Designing a nanobody against ribosomal protein uL6

The nanobody covers a largely helical surface of large ribosomal subunit protein uL6 from Synechococcus sp. Exposed leucines and prolines offer nonpolar footholds there, among polar and charged groups on the helices and a neighboring strand. All structures and binding outcomes here are computed predictions, with no measurements behind them.

Target sequence: MSRIGRRPIALPAKVEIQIDGQHIAVKGPKGQLSRSLPPLITVQQNAQMLTVSRLNDSRPARQLHGLCRTLVANMVDGVSKGFERRLELVGVGYRAAIQGSKLVLNVGYSHPVEIPFPPGIQIAVEGNNIIVVSGTDKELVGNTAARIRAVRPPEPYKGKGIRYLGEQVRRKAGKSGKAKK

Starting nanobody: QVQLVETGGGLVQPGGSLRLSCTASGFLLDFYSMNWVRQAPGKGLEWLSGIKAFGGGTSYADSVKGRFTISRDNAKNTLYLQMNSLQPDDTAVYFCARSLLSEDIGDLGFFDYWGQGTQVTVSS

Numbering is sequential along each chain and follows no antibody scheme. Initially, the binder's Leu28, Phe31 and Tyr32 in CDR1 and Phe54 in CDR2 cover a patch around target Pro118, Leu140, Asn143 and Arg147. In CDR3, Leu100, Leu101 and Phe110 lie around target Leu64 and Leu67. Salt bridges join binder Asp30 to target Arg147 and binder Asp112 to target Arg35.

The first variant changes Gly109 to Leu in CDR3 and is predicted to bind about as well as the start. Glycine only grazes target Pro38 and Leu64, whereas leucine rests against Leu40 and Pro60. Meanwhile, binder Asp30 and Phe31 lose their contacts with target Arg147, which may cancel the gain. The starting design stays.

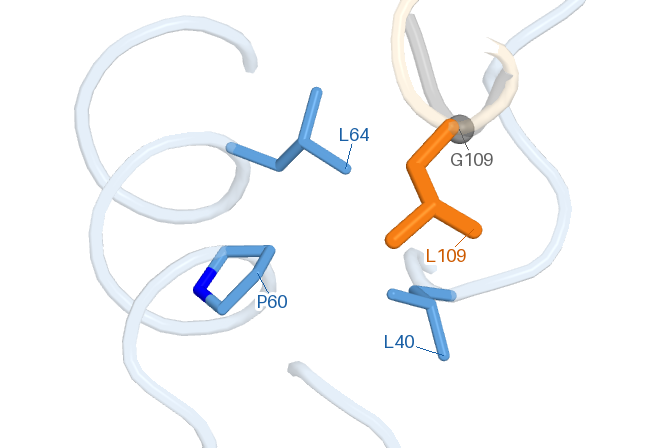
Gly109 to Leu, with the old residue in gray, the new in orange, and target Leu40, Pro60 and Leu64 in blue. Throughout, dashed lines are the polar contacts of just the one model drawn; only those that persist from model to model count as bonds in the text.

Leu28 to Ala, Phe31 to Tyr and Ala53 to Trp together are predicted to strengthen binding. Tyrosine keeps the old ring's contacts, reaches target Asn143 and adds a hydrogen bond to Arg147. Tryptophan in CDR2 also meets target Asn143, where alanine had no steady partner, while binder Ala28 and Phe54 give up some packing. Fuller aromatic coverage may explain the gain, though no single substitution can take the credit. All three are carried forward.

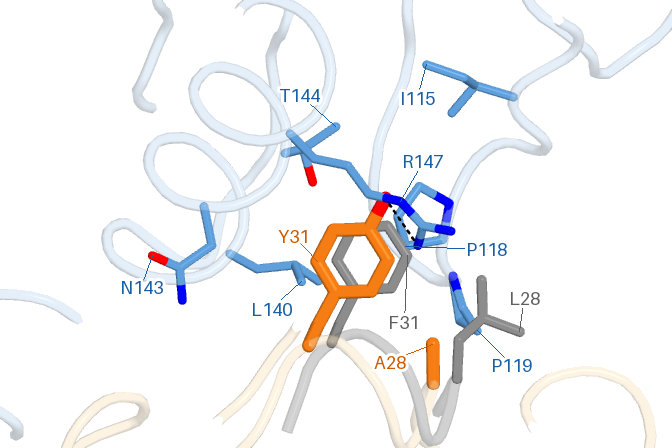
Phe31 to Tyr and Leu28 to Ala, with target Pro118, Leu140, Asn143 and Arg147.

Reverting Tyr31 to Phe and Trp53 to Ala is strongly disfavored by the calculation, which finds no reliable placement for the binder. Only Ala28 remains of the previous trio, so the tyrosine hydroxyl, the tryptophan against target Asn143, or both appear important.

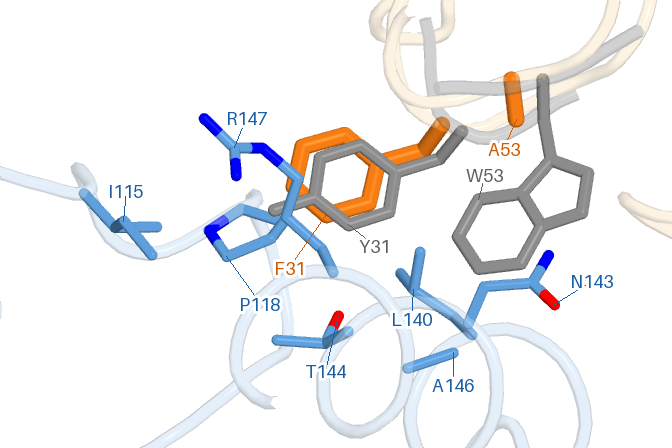
Tyr31 to Phe and Trp53 to Ala, with target Leu140, Asn143 and Arg147.

With Ala28 to Val, Asp30 to Gln and Glu103 to Gln, the nanobody is expected to be a much weaker binder. Its position is uncertain, so new contacts cannot be read. Losing the charge that pairs with target Arg147 is a plausible cause, since binder Ala28 and Glu103 had little or no contact.

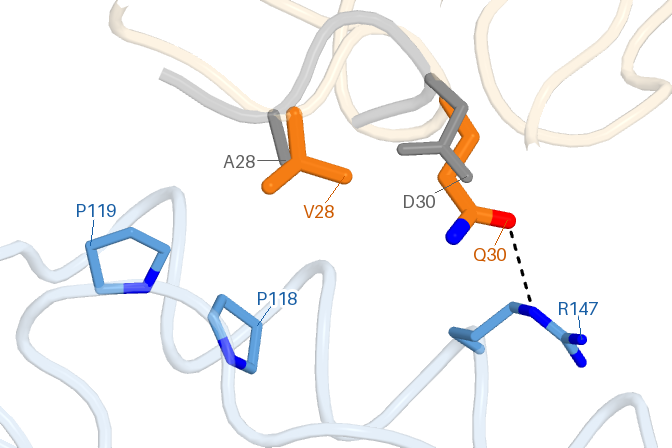
Ala28 to Val and Asp30 to Gln, with target Pro118, Pro119 and Arg147.

Tyr31 to Ala, Arg98 to Gln and Glu103 to Gln are predicted to weaken binding greatly, and no trustworthy complex emerges. Neutralizing binder Arg98 should ease repulsion from nearby target Arg35, but stripping away the ring that spans target Pro118 to Arg147 probably costs more.

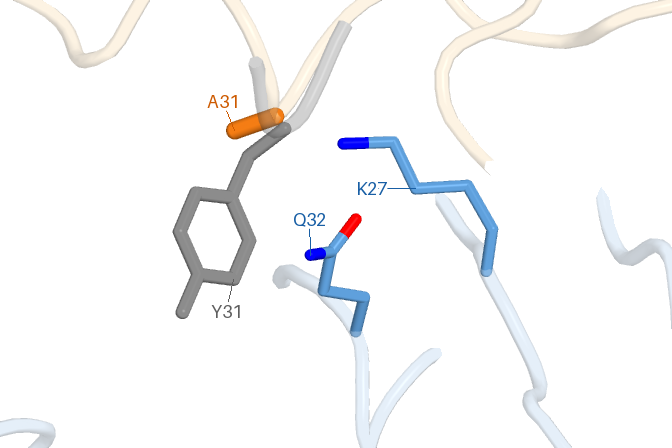
Tyr31 to Ala, with the old binder laid onto the new pose, beside target Lys27 and Gln32.

The variant with Phe54 to Glu, Asp112 to His and Tyr113 to Asn is predicted to bind far worse, with no dependable pose. It sacrifices a ring against target Arg147, the salt bridge to Arg35 and a ring lying along Arg35 and Ser36. Any of these losses could matter.

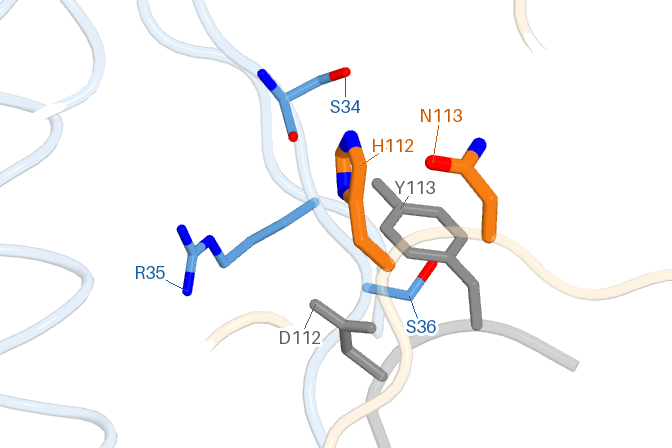
Asp112 to His and Tyr113 to Asn, with target Ser34, Arg35 and Ser36.

Combining Tyr31 to Phe, Trp53 to Ala and Gly109 to Leu is expected to reduce affinity sharply. Phenylalanine covers the same residues as tyrosine, and leucine reaches target Leu40 and Pro60. However, target Arg147 loses its hydrogen bond from the tyrosine, and target Asn143 loses binder Trp53 and Ser102. New contacts from binder Phe31, Tyr32 and Phe54 apparently fail to compensate.

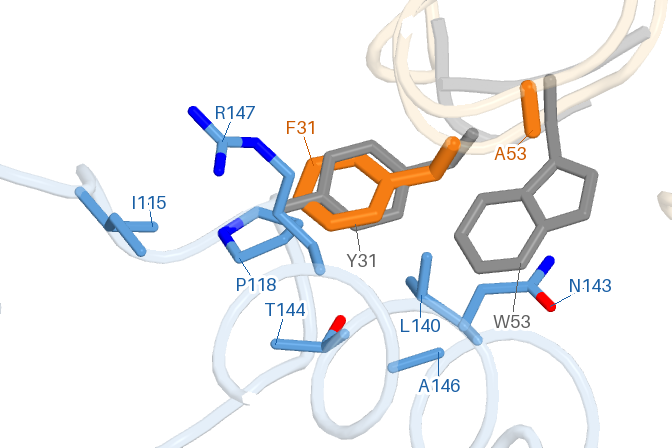
Tyr31 to Phe and Trp53 to Ala, with target Pro118, Asn143 and Arg147.

Pairing Tyr31 to Phe with Ser102 to Thr is heavily disfavored by the calculation and leaves the binding mode unresolved. The original residues hydrogen-bond to target Arg147 and Asn143, respectively. Deleting one hydroxyl and placing a methyl beside the other may disturb a close polar fit.

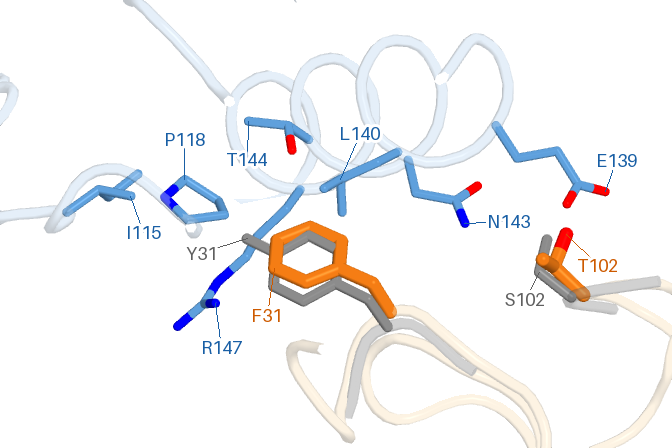
Tyr31 to Phe and Ser102 to Thr, with target Glu139, Asn143 and Arg147.

Phe54 to Tyr, Leu100 to Ile and Asp112 to Thr are predicted to weaken binding. The new ring still lies against target Arg147, while isoleucine shifts from target Pro38 to Arg35. Threonine hydrogen-bonds to the backbone of target Ser36 and packs nearby, but a neutral side chain may be a poor exchange for the salt bridge to Arg35.

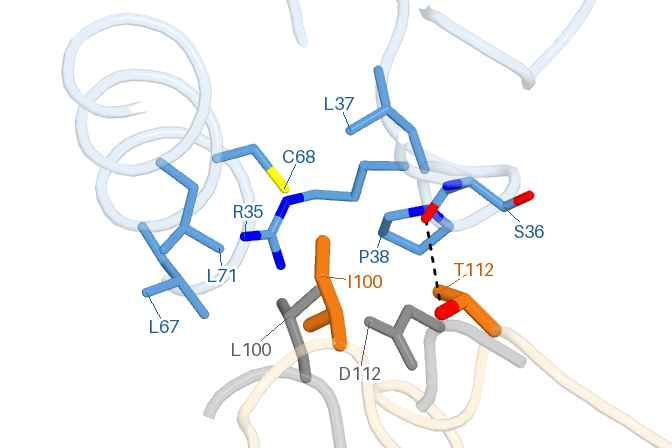
Leu100 to Ile and Asp112 to Thr, with target Arg35, Ser36, Pro38 and Leu71.

Ala28 to Leu, Asp30 to Glu and Trp53 to Ala give what is expected to be a far weaker binder. Leucine settles against target Pro118 and Pro119, and glutamate preserves the salt bridge. The tryptophan's contact with target Asn143 disappears, along with some packing by binder Tyr31, Leu100 and Tyr113. Keeping Tyr31 is evidently not enough here.

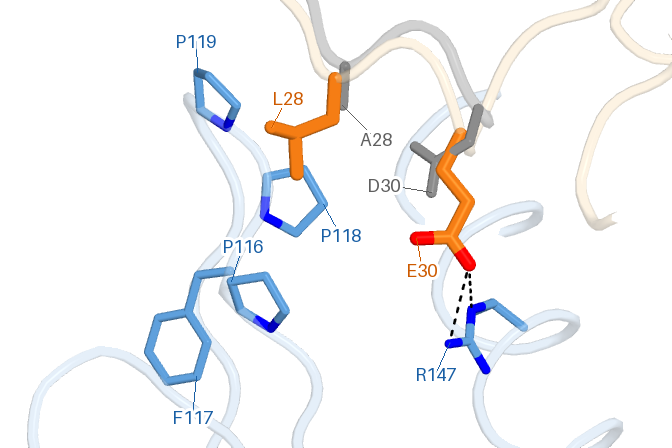
Ala28 to Leu and Asp30 to Glu, with target Pro118, Pro119 and Arg147.

On its own, Gly55 to Lys in CDR2 is expected to enhance affinity. Neither residue touches the target steadily, but neighboring binder Phe54 gains contact with target Ala150. Replacing a flexible glycine may help position the loop, although the contacts do not establish this. Lys55 joins the best design so far.

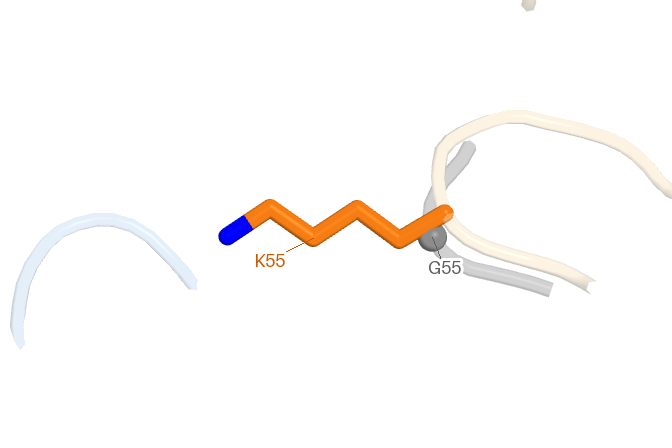
Gly55 to Lys, with no target residue close enough to be drawn.

Changing Tyr31 to Gln and Leu100 to Glu gives a variant predicted to bind much worse, and it cannot be placed reliably. It gives up the broad aromatic contact in CDR1 and puts a charge where leucine lay against target Pro38, Leu67 and Leu71. That nonpolar patch probably offers a carboxylate little in return for shedding its water.

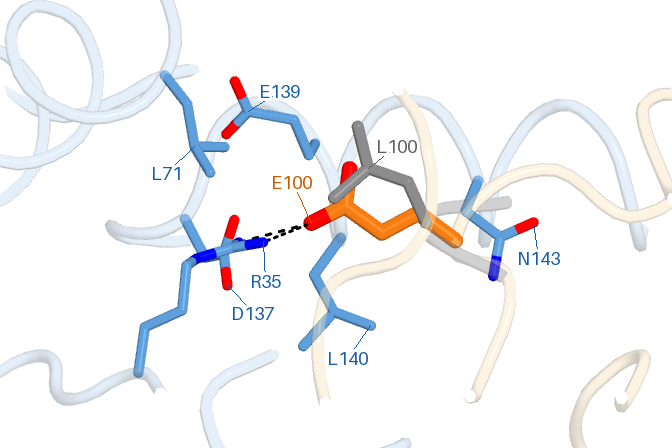
Leu100 to Glu, with the old binder laid onto the new pose, beside target Arg35, Leu71, Glu139 and Leu140.

Restoring Ala28 to Leu, Tyr31 to Phe and Trp53 to Ala is predicted to weaken binding substantially. Leucine regains target Pro116, but binder positions 31 and 53 both let go of target Asn143, and binder Phe54 trades target Ala150 for Asn143. This is the starting sequence plus Lys55, so the lysine does not appear to replace the earlier substitutions.

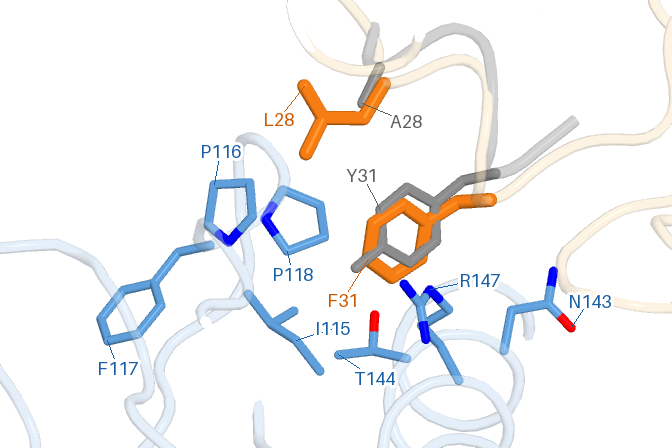
Tyr31 to Phe and Ala28 to Leu, with target Pro116, Pro118, Asn143 and Arg147.

In CDR3, Leu100 to Met and Phe110 to Val are expected to reduce affinity greatly. Methionine keeps target Pro38 and Leu71 but loses Leu67. Valine only brushes target Leu64 and Leu67, where the larger ring covered both and Gln63. Binder Tyr113 also leaves the strand, so thinner nonpolar packing may loosen more of the loop.

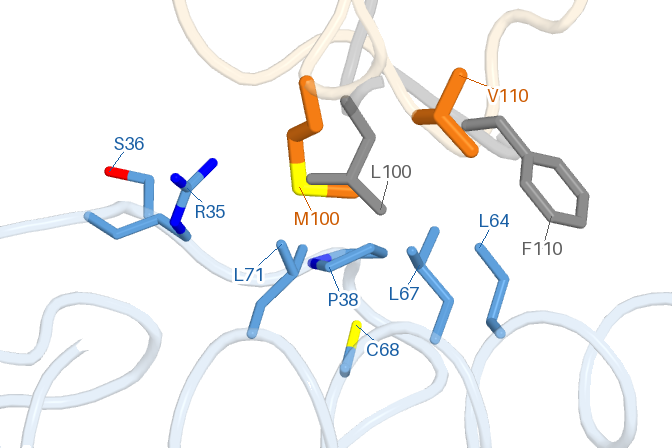
Leu100 to Met and Phe110 to Val, with target Pro38, Leu64, Leu67 and Leu71.

Ala28 to Leu, Trp53 to Leu and Ser102 to Thr are disfavored by the calculation. Binder Leu28 rests on target Pro118, and binder Leu53 keeps target Asn143 while adding Ala146 and Arg147. Threonine, though, loses serine's hydrogen bonds to target Glu139 and Asn143, and binder Tyr31 exchanges some packing for backbone hydrogen bonds. The losses may outweigh the added contacts.

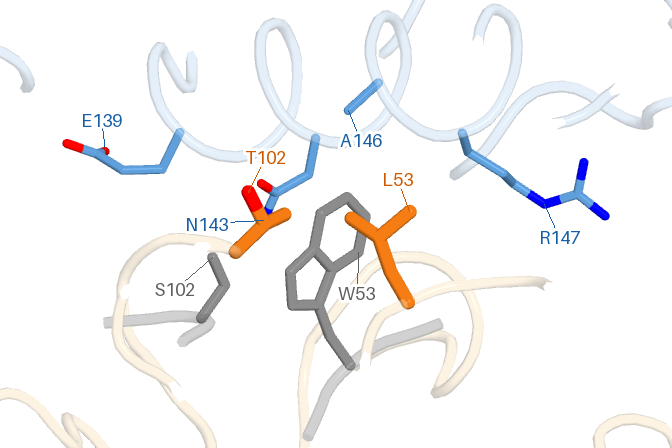
Trp53 to Leu and Ser102 to Thr, with target Glu139, Asn143, Ala146 and Arg147.

With Asp30 to Tyr and Asp112 to Asn, the nanobody is predicted to bind far worse and has no well-defined pose. The substitutions remove the acidic partners of target Arg147 and Arg35. This suggests that at least one salt bridge helps anchor the binder, without showing which.

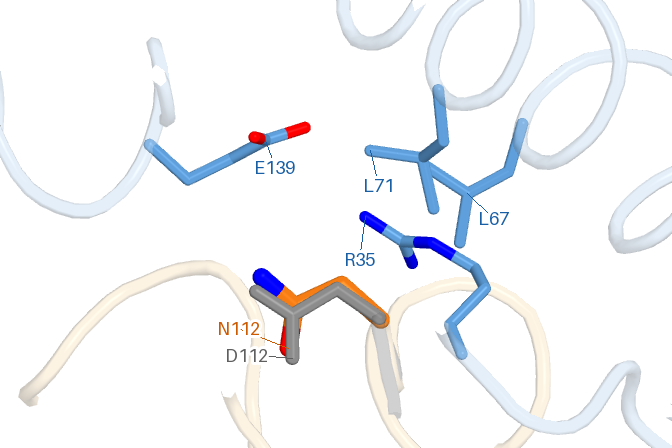
Asp112 to Asn, with the old binder laid onto the new pose, beside target Arg35, Leu67, Leu71 and Glu139.

The variant carrying Tyr31 to Phe, Glu103 to Arg and Tyr113 to Lys is expected to be a much weaker binder. Phenylalanine preserves the ring's packing, and both its backbone and the new arginine hydrogen-bond to target Asn143. Lysine, however, abandons target Arg35 and Ser36, perhaps because a flexible positive side chain suits an arginine neighbor less than a flat ring does. Binder Leu100 and Phe110 also lose some packing.

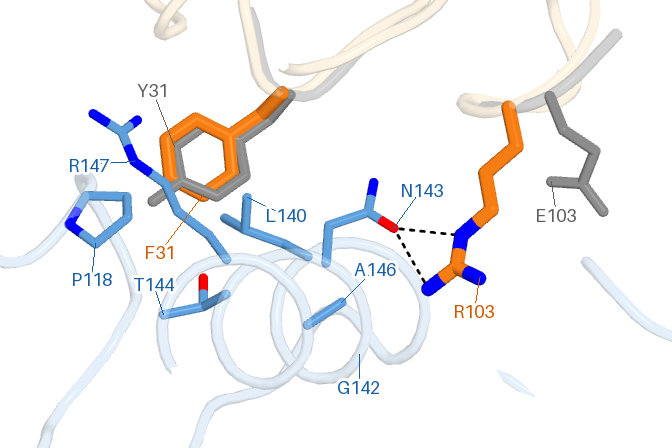
Tyr31 to Phe and Glu103 to Arg, with target Leu140, Asn143 and Arg147.

Combining Ser33 to Gly in CDR1 with Gly109 to Leu is favored by the calculation. Position 33 has no steady contact either way, while leucine reaches target Pro60, this time without costing the contacts to Arg147. The same leucine made no predicted difference in the starting design, so the gain could come from Gly33, from the leucine in its new background, or both. Both substitutions are carried forward.

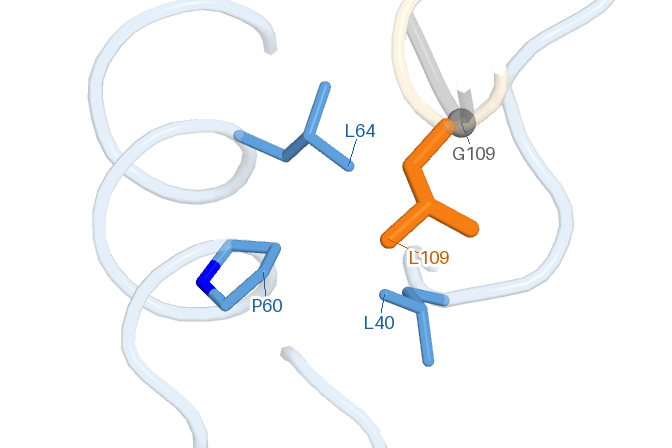
Gly109 to Leu, with target Leu40, Pro60 and Leu64.

Asp30 to Glu, Trp53 to Leu and Gly57 to Thr are predicted to weaken binding. Glutamate retains the salt bridge to target Arg147, leucine still meets Asn143, and threonine finds no steady partner. Binder Phe54 gains packing, but binder Ser102 loses its hydrogen bonds to target Glu139, suggesting an indirect cost in CDR3.

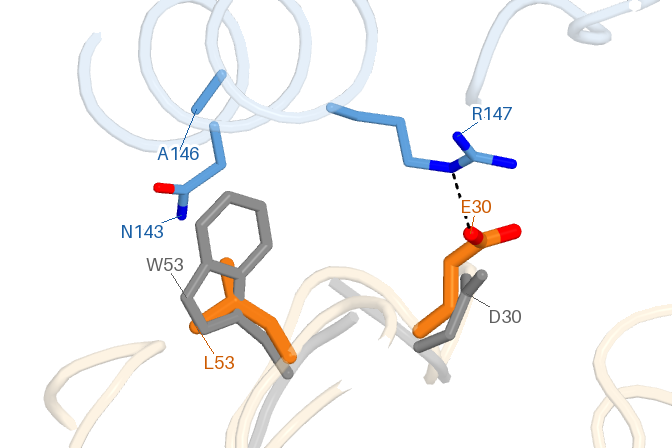
Trp53 to Leu and Asp30 to Glu, with target Asn143, Ala146 and Arg147.

The best design overall carries Leu28 to Ala, Phe31 to Tyr, Ser33 to Gly, Ala53 to Trp, Gly55 to Lys and Gly109 to Leu. It is predicted to bind far better than the start, with a confidently modelled interface.

Final nanobody: QVQLVETGGGLVQPGGSLRLSCTASGFALDYYGMNWVRQAPGKGLEWLSGIKWFKGGTSYADSVKGRFTISRDNAKNTLYLQMNSLQPDDTAVYFCARSLLSEDIGDLLFFDYWGQGTQVTVSS

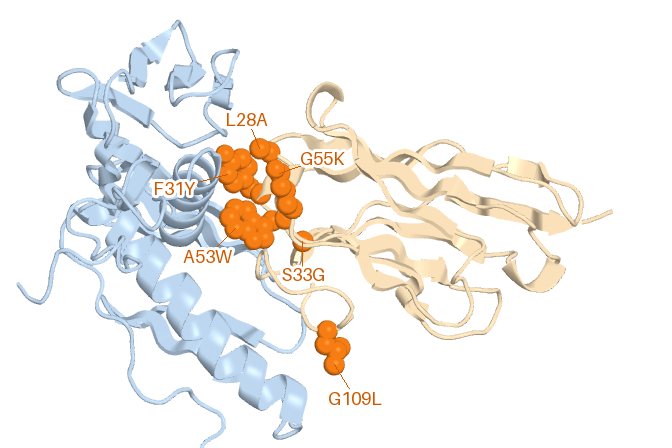
The final complex, with the target in pale blue, the binder in pale orange and side chains that differ from the start as orange spheres.

Against this target, the predictions favor an aromatic cluster of binder Tyr31, Trp53 and Phe54 over the helix bearing target Asn143 and Arg147, with the small binder Ser102 hydrogen-bonding to target Glu139 and Asn143. They favor bulky nonpolar side chains at binder positions 100, 101, 109 and 110, covering target Pro38, Pro60, Leu64 and Leu67. Aspartates at binder positions 30 and 112 pair with target Arg147 and Arg35, and binder Tyr113 lies along the strand. Lysine is preferred to glycine at binder position 55 despite making no steady contact. The changes to avoid, judging from combined substitutions, are neutralizing the aspartates, shrinking the aromatic side chains, putting a charge at position 100 and replacing Ser102 with threonine.